# Editing a nanobody against a polyketide cyclase

The target, a polyketide cyclase from Thermodesulfobacteriota: MSPPRGFSKRLDAAGGHVWRLITDTRSWPHWGPSVRAVDCGDRFIHAGSSGRILTPIGIWVPFSAETFDPGRYWDWRVGGLAATGHRVAPIGPNRCRLTFTVPAWAFGYGLVCRLALNRIDRWLAQAGNRYGG

The starting binder, a 120-residue nanobody (VHH): EVQLLESGGGEVQPGGSLRLSCAASGFTFSKYVMSWYRQAPGKQREWVSVIDKGGRTNYAESVKGRFTISRDNAKNTLYLQMSSLRAEDTAVYYCARVAFSAYYGPTFSWGQGTLVTVKP

Here is the predicted structure of the unmutated complex.
Amino acid sequence: MSPPRGFSKRLDAAGGHVWRLITDTRSWPHWGPSVRAVDCGDRFIHAGSSGRILTPIGIWVPFSAETFDPGRYWDWRVGGLAATGHRVAPIGPNRCRLTFTVPAWAFGYGLVCRLALNRIDRWLAQAGNRYGG
Amino acid sequence: EVQLLESGGGEVQPGGSLRLSCAASGFTFSKYVMSWYRQAPGKQREWVSVIDKGGRTNYAESVKGRFTISRDNAKNTLYLQMSSLRAEDTAVYYCARVAFSAYYGPTFSWGQGTLVTVKP
């Protein structure tokens, strides 16, 4: 079985900061094009976290974290289906590589993954600039 | 044009069984993930079960062990076998084709629904 397709971006942020961002459910609607809102009891997901996301078409769908390797990788199920994987690999103290993997049933999702990675990159730049507030 | 037509709903006593069917046309059925959702009066549409292209299944916790999703790719038909029915299972049940849009992510095509009523 071939591994899932991965889409990567180098980010000018420490791996730990990016990890905190992608596990923070409050951030998901800001960078996740398929997530309009989140209903989850855990602000930061961990192994076994579950909740619901509101999809772009207005339907709430349950999710659960499936694989969770702290600081490194997590994936999830959405509506009972394997969904994206998310991997952070530090490149240096203030740089990392963020990789999103696409499950086999969703082979055309690569454009959404690229959009999400670009949004995260821009968000990190703005968050650094808006710290004064 | 994608068409999904549910059937098999009706009235049933608590503890009873029903089998829902969904006849699909207008697309290559075997290439798509199929799912069941339901909507009780005044409530949001909620996920019930999913079956992928290879036949792997998953269920909402509230129906595990009582409902079985299956598909017959030769007949372009999705099924939901429901047993041990409860009053809380009363809802309109919708067949859904789950697809991915490269621009919007997951998208759904819906049938018109079939009503299941579990009498108190």
């Amino acid at each position: 079985m071939s591994p899932p397709r991965g889409f990567s971006k180098r980010l000018d942020a420490a791996g730990g900061h990016v990890w905190r961002l992608i596990t923070d459910t409050r951030s998901w609607p800001h960078w996740g094009p398929s997530v309009r809102a989140v209903d989850c009891g855990d602000r930061f997901i961990h192994a076994g976290s579950s909740g619901r996301i509101l999809t772009p078409i207005g339907i709430w769908v349950p999710f659960s974290a499936e694989t969770f390797d702290p600081g490194r990788y997590w994936d999830w199920r959405v509506g009972g289906l394997a969904a994206t994987g998310h991997r952070v690999a530090p490149i240096g103290p203030n740089r990392c590589r963020l990789t999103f993997t696409v499950p086999a049933w969703a082979f055309g999702y690569g454009l959404v993954c690229r959009l999400a990675l670009n949004r995260i990159d821009r968000w990190l730049a703005q968050a650094g600039n808006r710290y004064g507030g | 044009e994608v068409q999904l037509l549910e059937s098999g709903g009706g009235e049933v006593q608590p503890g009873g069984s029903l089998r829902l069917s969904c006849a699909a046309s207008g697309f290559t059925f075997s290439k798509y993930v199929m799912s069941w959702y339901r909507q009780a009066p005044g409530k949001q549409r909620e996920w019930v079960s999913v079956i992928d292209k290879g036949g792997r299944t998953n269920y909402a916790e509230s129906v595990k062990g009582r409902f079985t999703i299956s598909r017959d790719n030769a007949k372009n038909t999705l099924y939901l076998q429901m047993s041990s029915l409860r009053a809380e299972d009363t809802a309109v049940y919708y067949c859904a084709r789950v697809a991915f849009s490269a621009y919007y992510g997951p998208t759904f095509s819906w049938g018109q629904g079939t009503l299941v009523t579990v009498k108190p």

The site combined target strands and loops around Ile57–Pro62 and Arg77–Ala82 with a loop and helix spanning Trp105–Val112. Numbering is sequential along each chain and follows no antibody scheme. All structures and binding effects were computed, not measured.

Among the nanobody's three binding loops (CDRs), CDR1 placed Val33 against target Leu81 and Trp105, while CDR2 brought Val50 and Asn58 to target Gly80. In CDR3, Val98 and Phe100 met target Trp105, and Phe108 met target Ile57. Framework Trp47 hydrogen-bonded to the backbone of target Gly79.

## Design 1: Val33→Phe, Lys53→Ala, Asn58→Asp

With Val33→Phe, Lys53→Ala and Asn58→Asp, the nanobody was predicted to bind far worse than the starting design. Binder Val33 had rested on target Leu81 and Trp105, binder Asn58 had hydrogen-bonded to the backbone of target Gly80, and binder Lys53 had lacked a steady partner. The variant could not be placed reliably, so its contacts offered no explanation. None of the edits was kept.

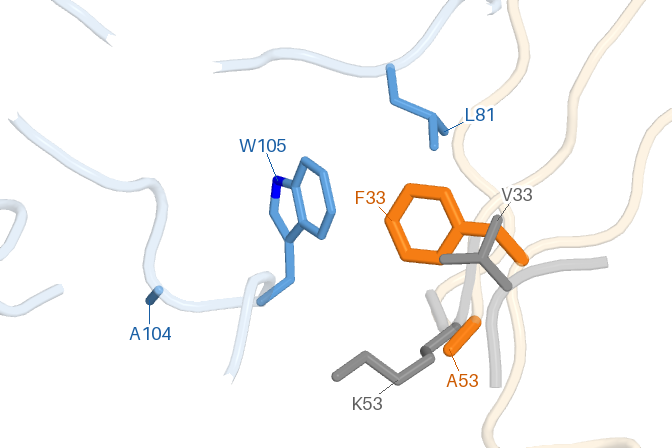
Val33→Phe and Lys53→Ala, with old side chains in gray, new ones in orange, and target Leu81, Ala104 and Trp105 in blue. Here and below, any dashes link polar atoms that lie close in one sampled model; a bond that most other predictions lack is treated as absent in the text.

## Design 2: Pro106→Leu

Pro106→Leu was favored by the calculation, giving the best design so far. The CDR3 proline had only grazed target Ser34 and Tyr109. Leucine's contacts were also light, but lay among the hydrophobic target residues Ile57, Val61, Val78 and Trp105. A longer nonpolar side chain may have suited that patch, and removing proline may have let the loop adjust.

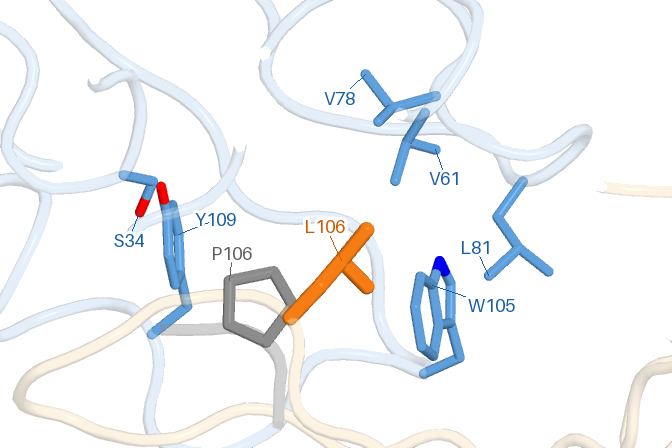
Pro106→Leu beside target Ser34, Val61, Val78, Trp105 and Tyr109.

## Design 3: Phe100→Ile, Tyr103→Glu, Phe108→Tyr

The modelled interaction got stronger with Phe100→Ile, Tyr103→Glu and Phe108→Tyr, and all three were carried forward. Binder Ile100 kept phenylalanine's contacts with target Trp105, Ala106 and Tyr109 and added target Gly108. Binder Glu103 gave up a faint contact with target Pro33, while binder Tyr108 stayed on target Ile57 and Ile59. Binder Leu106 also settled against target Trp105. A closer fit around that tryptophan was plausible, though no single edit could be credited.

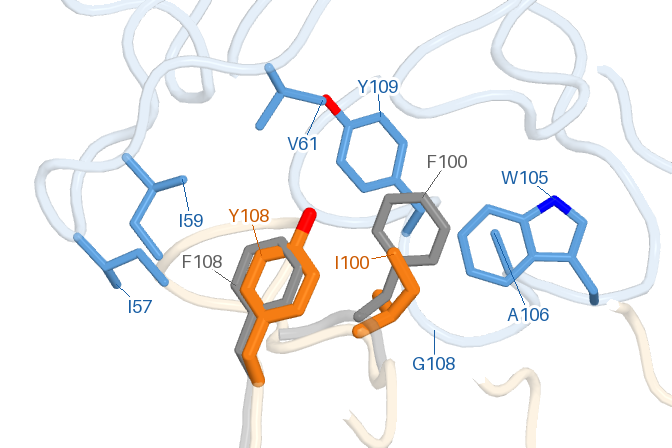
Phe100→Ile and Phe108→Tyr with target Ile57, Ile59, Trp105, Ala106, Gly108 and Tyr109.

## Design 4: Ile100→Val, Tyr104→Gly, Tyr108→Pro

Ile100→Val, Tyr104→Gly and Tyr108→Pro were together predicted to be damaging, and were dropped. The shorter binder Val100 no longer reached target Gly108. Binder Gly104 exchanged packing on target Pro56 for backbone hydrogen bonds with target Ser34, while binder Pro108 lost target Ile59 and only brushed Ile57. The new hydrogen bonds apparently did not make up for the lost nonpolar surface.

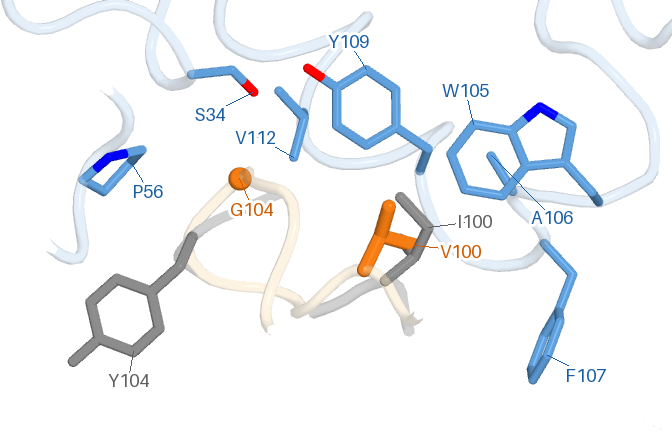
Ile100→Val and Tyr104→Gly near target Ser34, Pro56, Trp105 and Tyr109.

## Design 5: Tyr104→Trp, Leu106→Lys

The calculation strongly disfavored Tyr104→Trp with Leu106→Lys, and neither was retained. Binder Tyr104 had lain against target Pro56, and binder Leu106 against target Trp105, but no dependable binding arrangement emerged afterward. Placing a charged lysine in hydrophobic surroundings was a likely cost, although the bulkier tryptophan could have contributed.

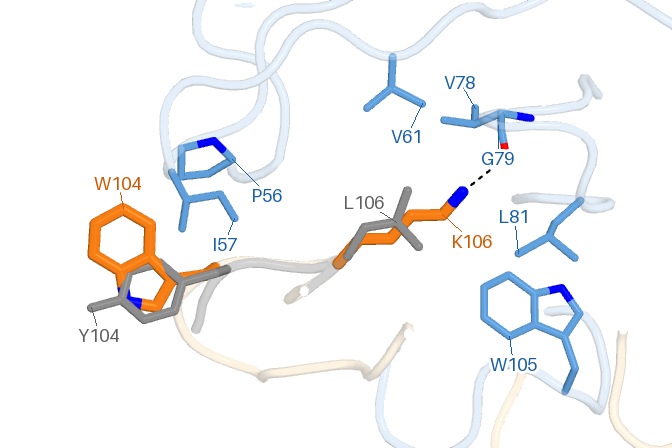
Leu106→Lys and Tyr104→Trp among target Pro56, Ile57, Val78, Leu81 and Trp105.

## Design 6: Asn58→Ser, Tyr104→Arg, Tyr108→Ile

Asn58→Ser, Tyr104→Arg and Tyr108→Ile made the modelled interaction much weaker and were discarded. Binder Ser58 still touched target Gly80 but lost the hydrogen bond to its backbone. Binder Arg104 left target Pro56 without finding another steady partner, and binder Ile108 held target Ile57 but not Ile59. Each position gave something up, and their costs could not be separated.

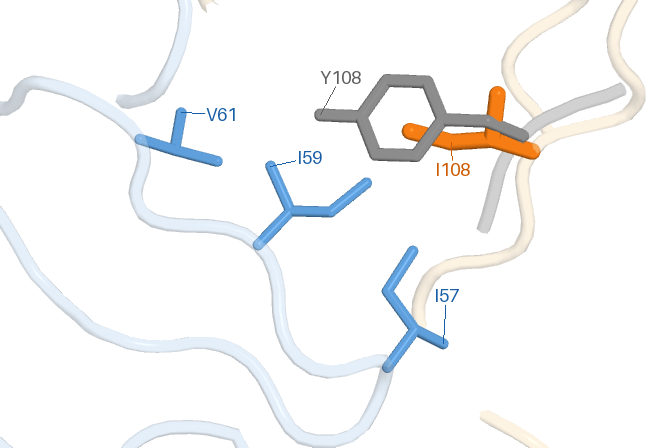
Tyr108→Ile beside target Ile57, Ile59 and Val61.

## Design 7: Tyr108→His

Tyr108→His was predicted to be tolerated, with essentially no change, so design 3 remained the best design so far. The binder's tyrosine had packed against target Ile57 and Ile59, whereas histidine only skimmed target Ile57 and Val61. Close packing at this position therefore seemed dispensable, at least with a flat ring still present.

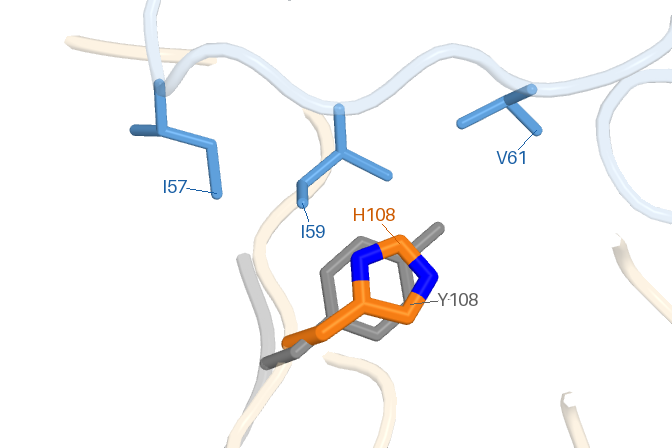
Tyr108→His beside target Ile57, Ile59 and Val61.

## Design 8: Val50→Asn

On its own, Val50→Asn was predicted to be severely damaging and was not kept. Binder Val50 had sat against target Gly80 and Leu81, and with asparagine there the nanobody had no well-defined position on the target. The two side chains are similar in size, which pointed to polarity as the cause. Burying an amide is costly unless new hydrogen bonds replace those it made with water.

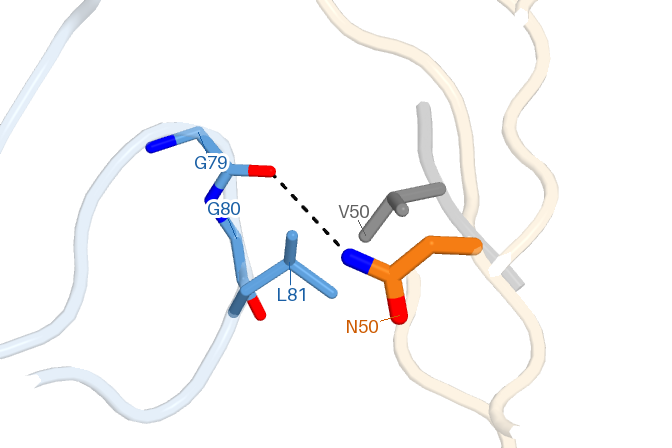
Val50→Asn next to target Gly79, Gly80 and Leu81.

## Design 9: Val33→Phe, Ile100→Phe, Tyr104→Phe

The design carrying Val33→Phe, Ile100→Phe and Tyr104→Phe was predicted to bind worse and was set aside. Binder Phe33 kept valine's partners, binder Phe100 lost target Gly108, and binder Phe104 moved from target Pro56 to Ile57. Although binder Leu106 gained target Leu81, binder Tyr108 and Trp110 came away from target Ile57 and Ile59, respectively. The added bulk may have shifted how the nanobody sat.

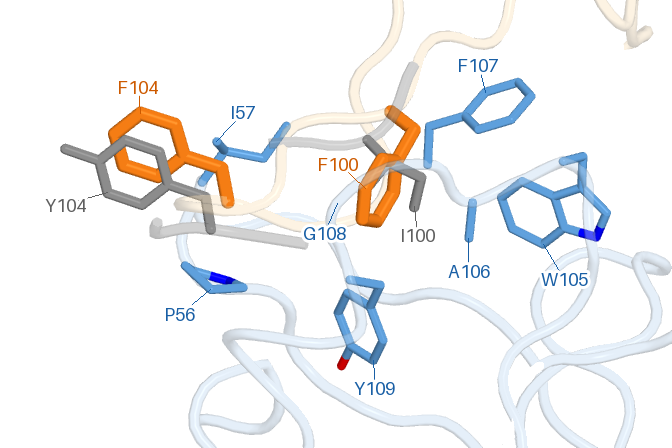
Ile100→Phe and Tyr104→Phe with target Pro56, Ile57, Trp105, Gly108 and Tyr109.

## Design 10: Asn58→Asp

Asn58→Asp left the modelled interaction about the same, and asparagine was retained. Binder Asp58 stayed against target Gly80 but traded the backbone hydrogen bond for a salt bridge with target Arg77. The two interactions may have been of similar worth. This also suggested that Asn58→Asp alone did not account for the outcome of design 1.

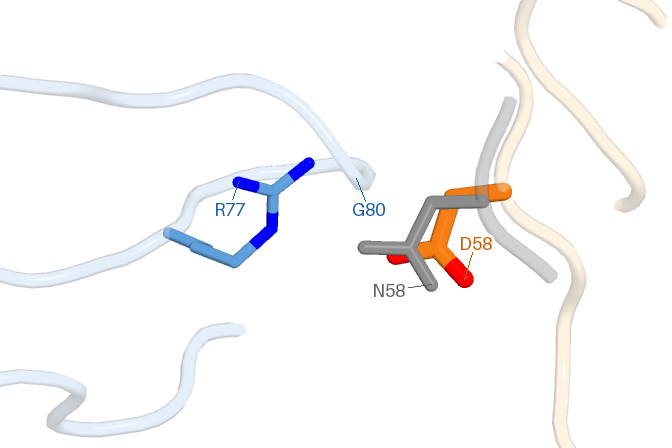
Asn58→Asp with target Arg77 and Gly80.

## Design 11: Val33→Leu, Ile100→Met

Val33→Leu with Ile100→Met was disfavored by the calculation and went no further. Binder Leu33 still met target Leu81 and Trp105, while binder Met100 kept target Trp105, Ala106 and Tyr109 but lost Gly108. Binder Gln44 gained a hydrogen bond to target Trp60. These modest changes did not clearly explain the result, though the longer, more flexible side chains may have fitted less neatly.

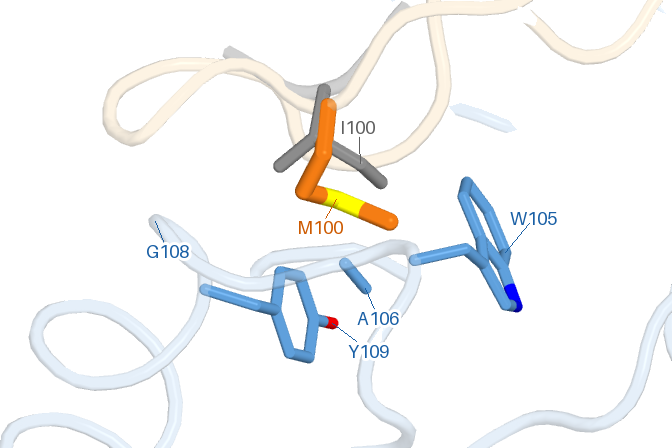
Ile100→Met beside target Trp105, Ala106, Gly108 and Tyr109.

## Design 12: Val98→Gly, Ser101→Lys, Tyr104→Asn

Predicted binding became far worse with Val98→Gly, Ser101→Lys and Tyr104→Asn, leaving design 3 as the best design so far. Binder Val98 had contacted target Trp105, binder Tyr104 had covered target Pro56, and binder Ser101 had grazed target Val112. The variant gave no trustworthy complex. Removing packing surface while adding a charge near a nonpolar residue offered a possible explanation.

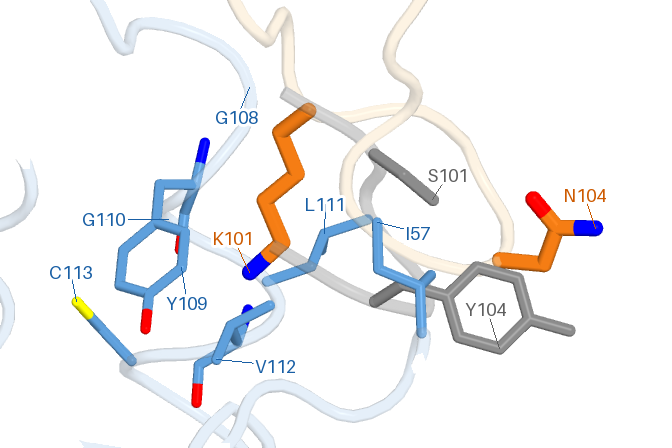
Tyr104→Asn and Ser101→Lys, overlaid on the earlier design's pose, with target Ile57, Tyr109, Leu111 and Val112.

## Design 13: Val33→Pro, Asp52→Glu

Val33→Pro and Asp52→Glu were jointly predicted to be advantageous, making this the best design so far. Binder Pro33 preserved the contacts with target Leu81 and Trp105. Binder Asp52 had lacked a steady partner, but glutamate, one carbon longer, formed a salt bridge with target Arg77 and lay against target Leu81. Binder Val98 also reached that leucine. These gains may have outweighed repulsion from binder Arg56, which came close to target Arg77, although neither edit was tested alone.

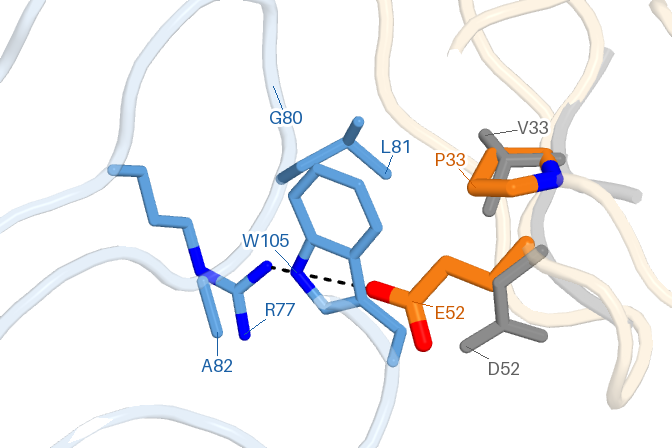
Val33→Pro and Asp52→Glu among target Arg77, Gly80, Leu81 and Trp105.

## Design 14: Ile100→Leu, Leu106→Trp

The modelled interaction got weaker with Ile100→Leu and Leu106→Trp, so both were dropped. Binder Leu100 kept isoleucine's partners, binder Trp106 added target Thr55 and Val78 to its contact with target Trp105, and binder Ala102 gained target Leu111. However, binder Tyr104 lost target Pro56. The large indole ring may have displaced part of CDR3, a reminder that additional contacts need not mean a better fit.

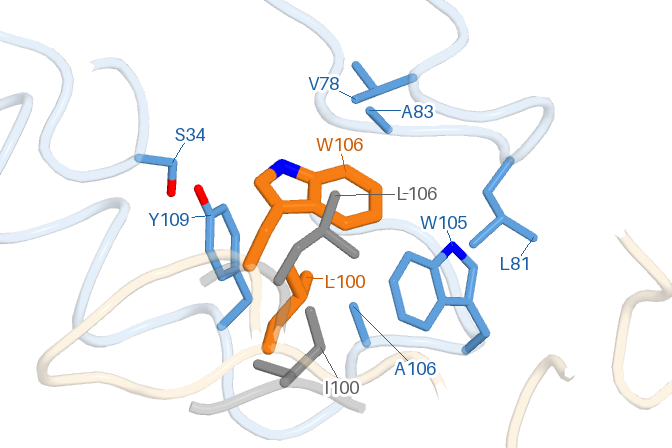
Leu106→Trp and Ile100→Leu with target Val78, Leu81, Trp105 and Tyr109.

## Design 15: Pro33→Val, Ala99→Ser, Leu106→Pro

The calculation disfavored Pro33→Val, Ala99→Ser and Leu106→Pro, and none was carried forward. Binder Val33 kept proline's partners, and binder position 99 had no steady contact either way. Binder Pro106 lost target Trp105 and made only glancing contacts, consistent with the preference for leucine in design 2. The salt bridge from binder Glu52 to target Arg77 also disappeared, as did the contact of binder Val98 with target Leu81. Both therefore seemed to depend on the surrounding loops.

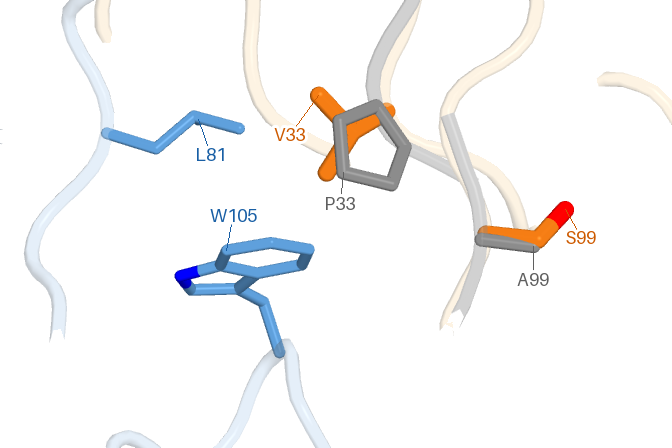
Pro33→Val and Ala99→Ser with target Leu81 and Trp105.

## Design 16: Pro33→Gln, Val98→Lys

Pro33→Gln with Val98→Lys was predicted to be highly damaging and was discarded. Binder Pro33 and Val98 had both rested on target Leu81 and Trp105, and the edited nanobody could not be positioned with confidence. An amide and a charged amine were probably poor partners for this hydrophobic pair, and their longer side chains may also have crowded it.

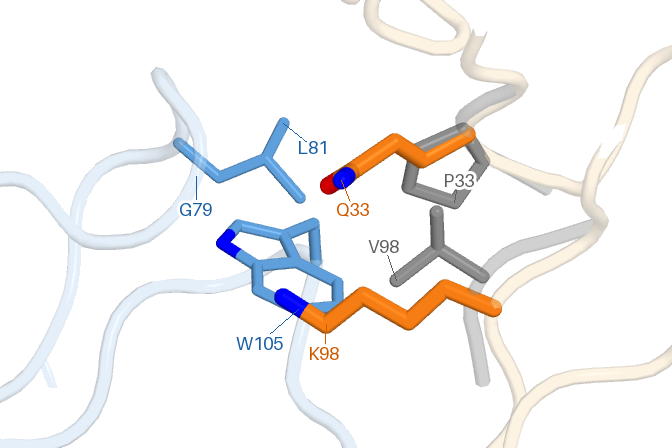
Val98→Lys and Pro33→Gln near target Gly79, Leu81 and Trp105.

## Design 17: Glu103→Tyr, Leu106→Ala

After Glu103→Tyr and Leu106→Ala, the nanobody was predicted to bind worse, and neither edit was kept. Binder Tyr103 gained a contact with target Leu111, but binder Ala106 no longer reached target Trp105, and binder Tyr104 came off target Pro56. The lost packing plausibly mattered more than the new contact.

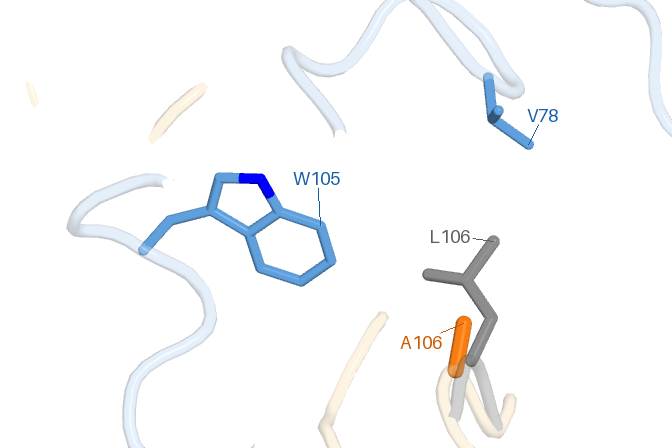
Leu106→Ala beside target Val78 and Trp105.

## The final design

Design 13 was the best overall: EVQLLESGGGEVQPGGSLRLSCAASGFTFSKYPMSWYRQAPGKQREWVSVIEKGGRTNYAESVKGRFTISRDNAKNTLYLQMSSLRAEDTAVYYCARVAISAEYGLTYSWGQGTLVTVKP

It carried Val33→Pro, Asp52→Glu, Phe100→Ile, Tyr103→Glu, Pro106→Leu and Phe108→Tyr. Its interface was modelled with confidence, and it was predicted to bind far better than the starting nanobody.

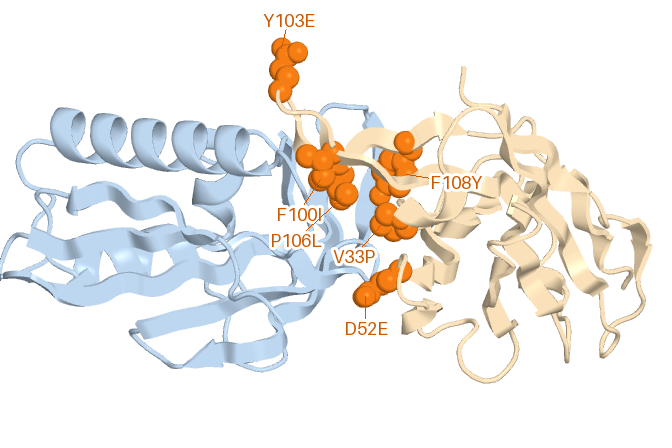
The final complex, with the target in pale blue, the binder in pale orange and side chains that differ from the start as orange spheres.

## What this target wants from a binder

The predictions favored compact nonpolar side chains around target Leu81 and Trp105, supplied by binder Pro33, Val50, Val98, Ile100 and Leu106. Single edits supported valine over asparagine at binder position 50 and leucine over proline at 106. The other preferences were inferred from combinations.

Around this core, the favored design had binder Glu52 reaching target Arg77 and binder Tyr104 resting on target Pro56. Every design that replaced this tyrosine fared worse in the calculation, though always alongside other edits. Framework Trp47 and Trp110 provided further packing but were never varied. Binder position 58 tolerated aspartate, and 108 tolerated histidine.

The predictions argued most strongly against polar or charged side chains in the hydrophobic core. They also disfavored combinations that trimmed away CDR3 packing or added bulky rings to the core, even when new contacts appeared.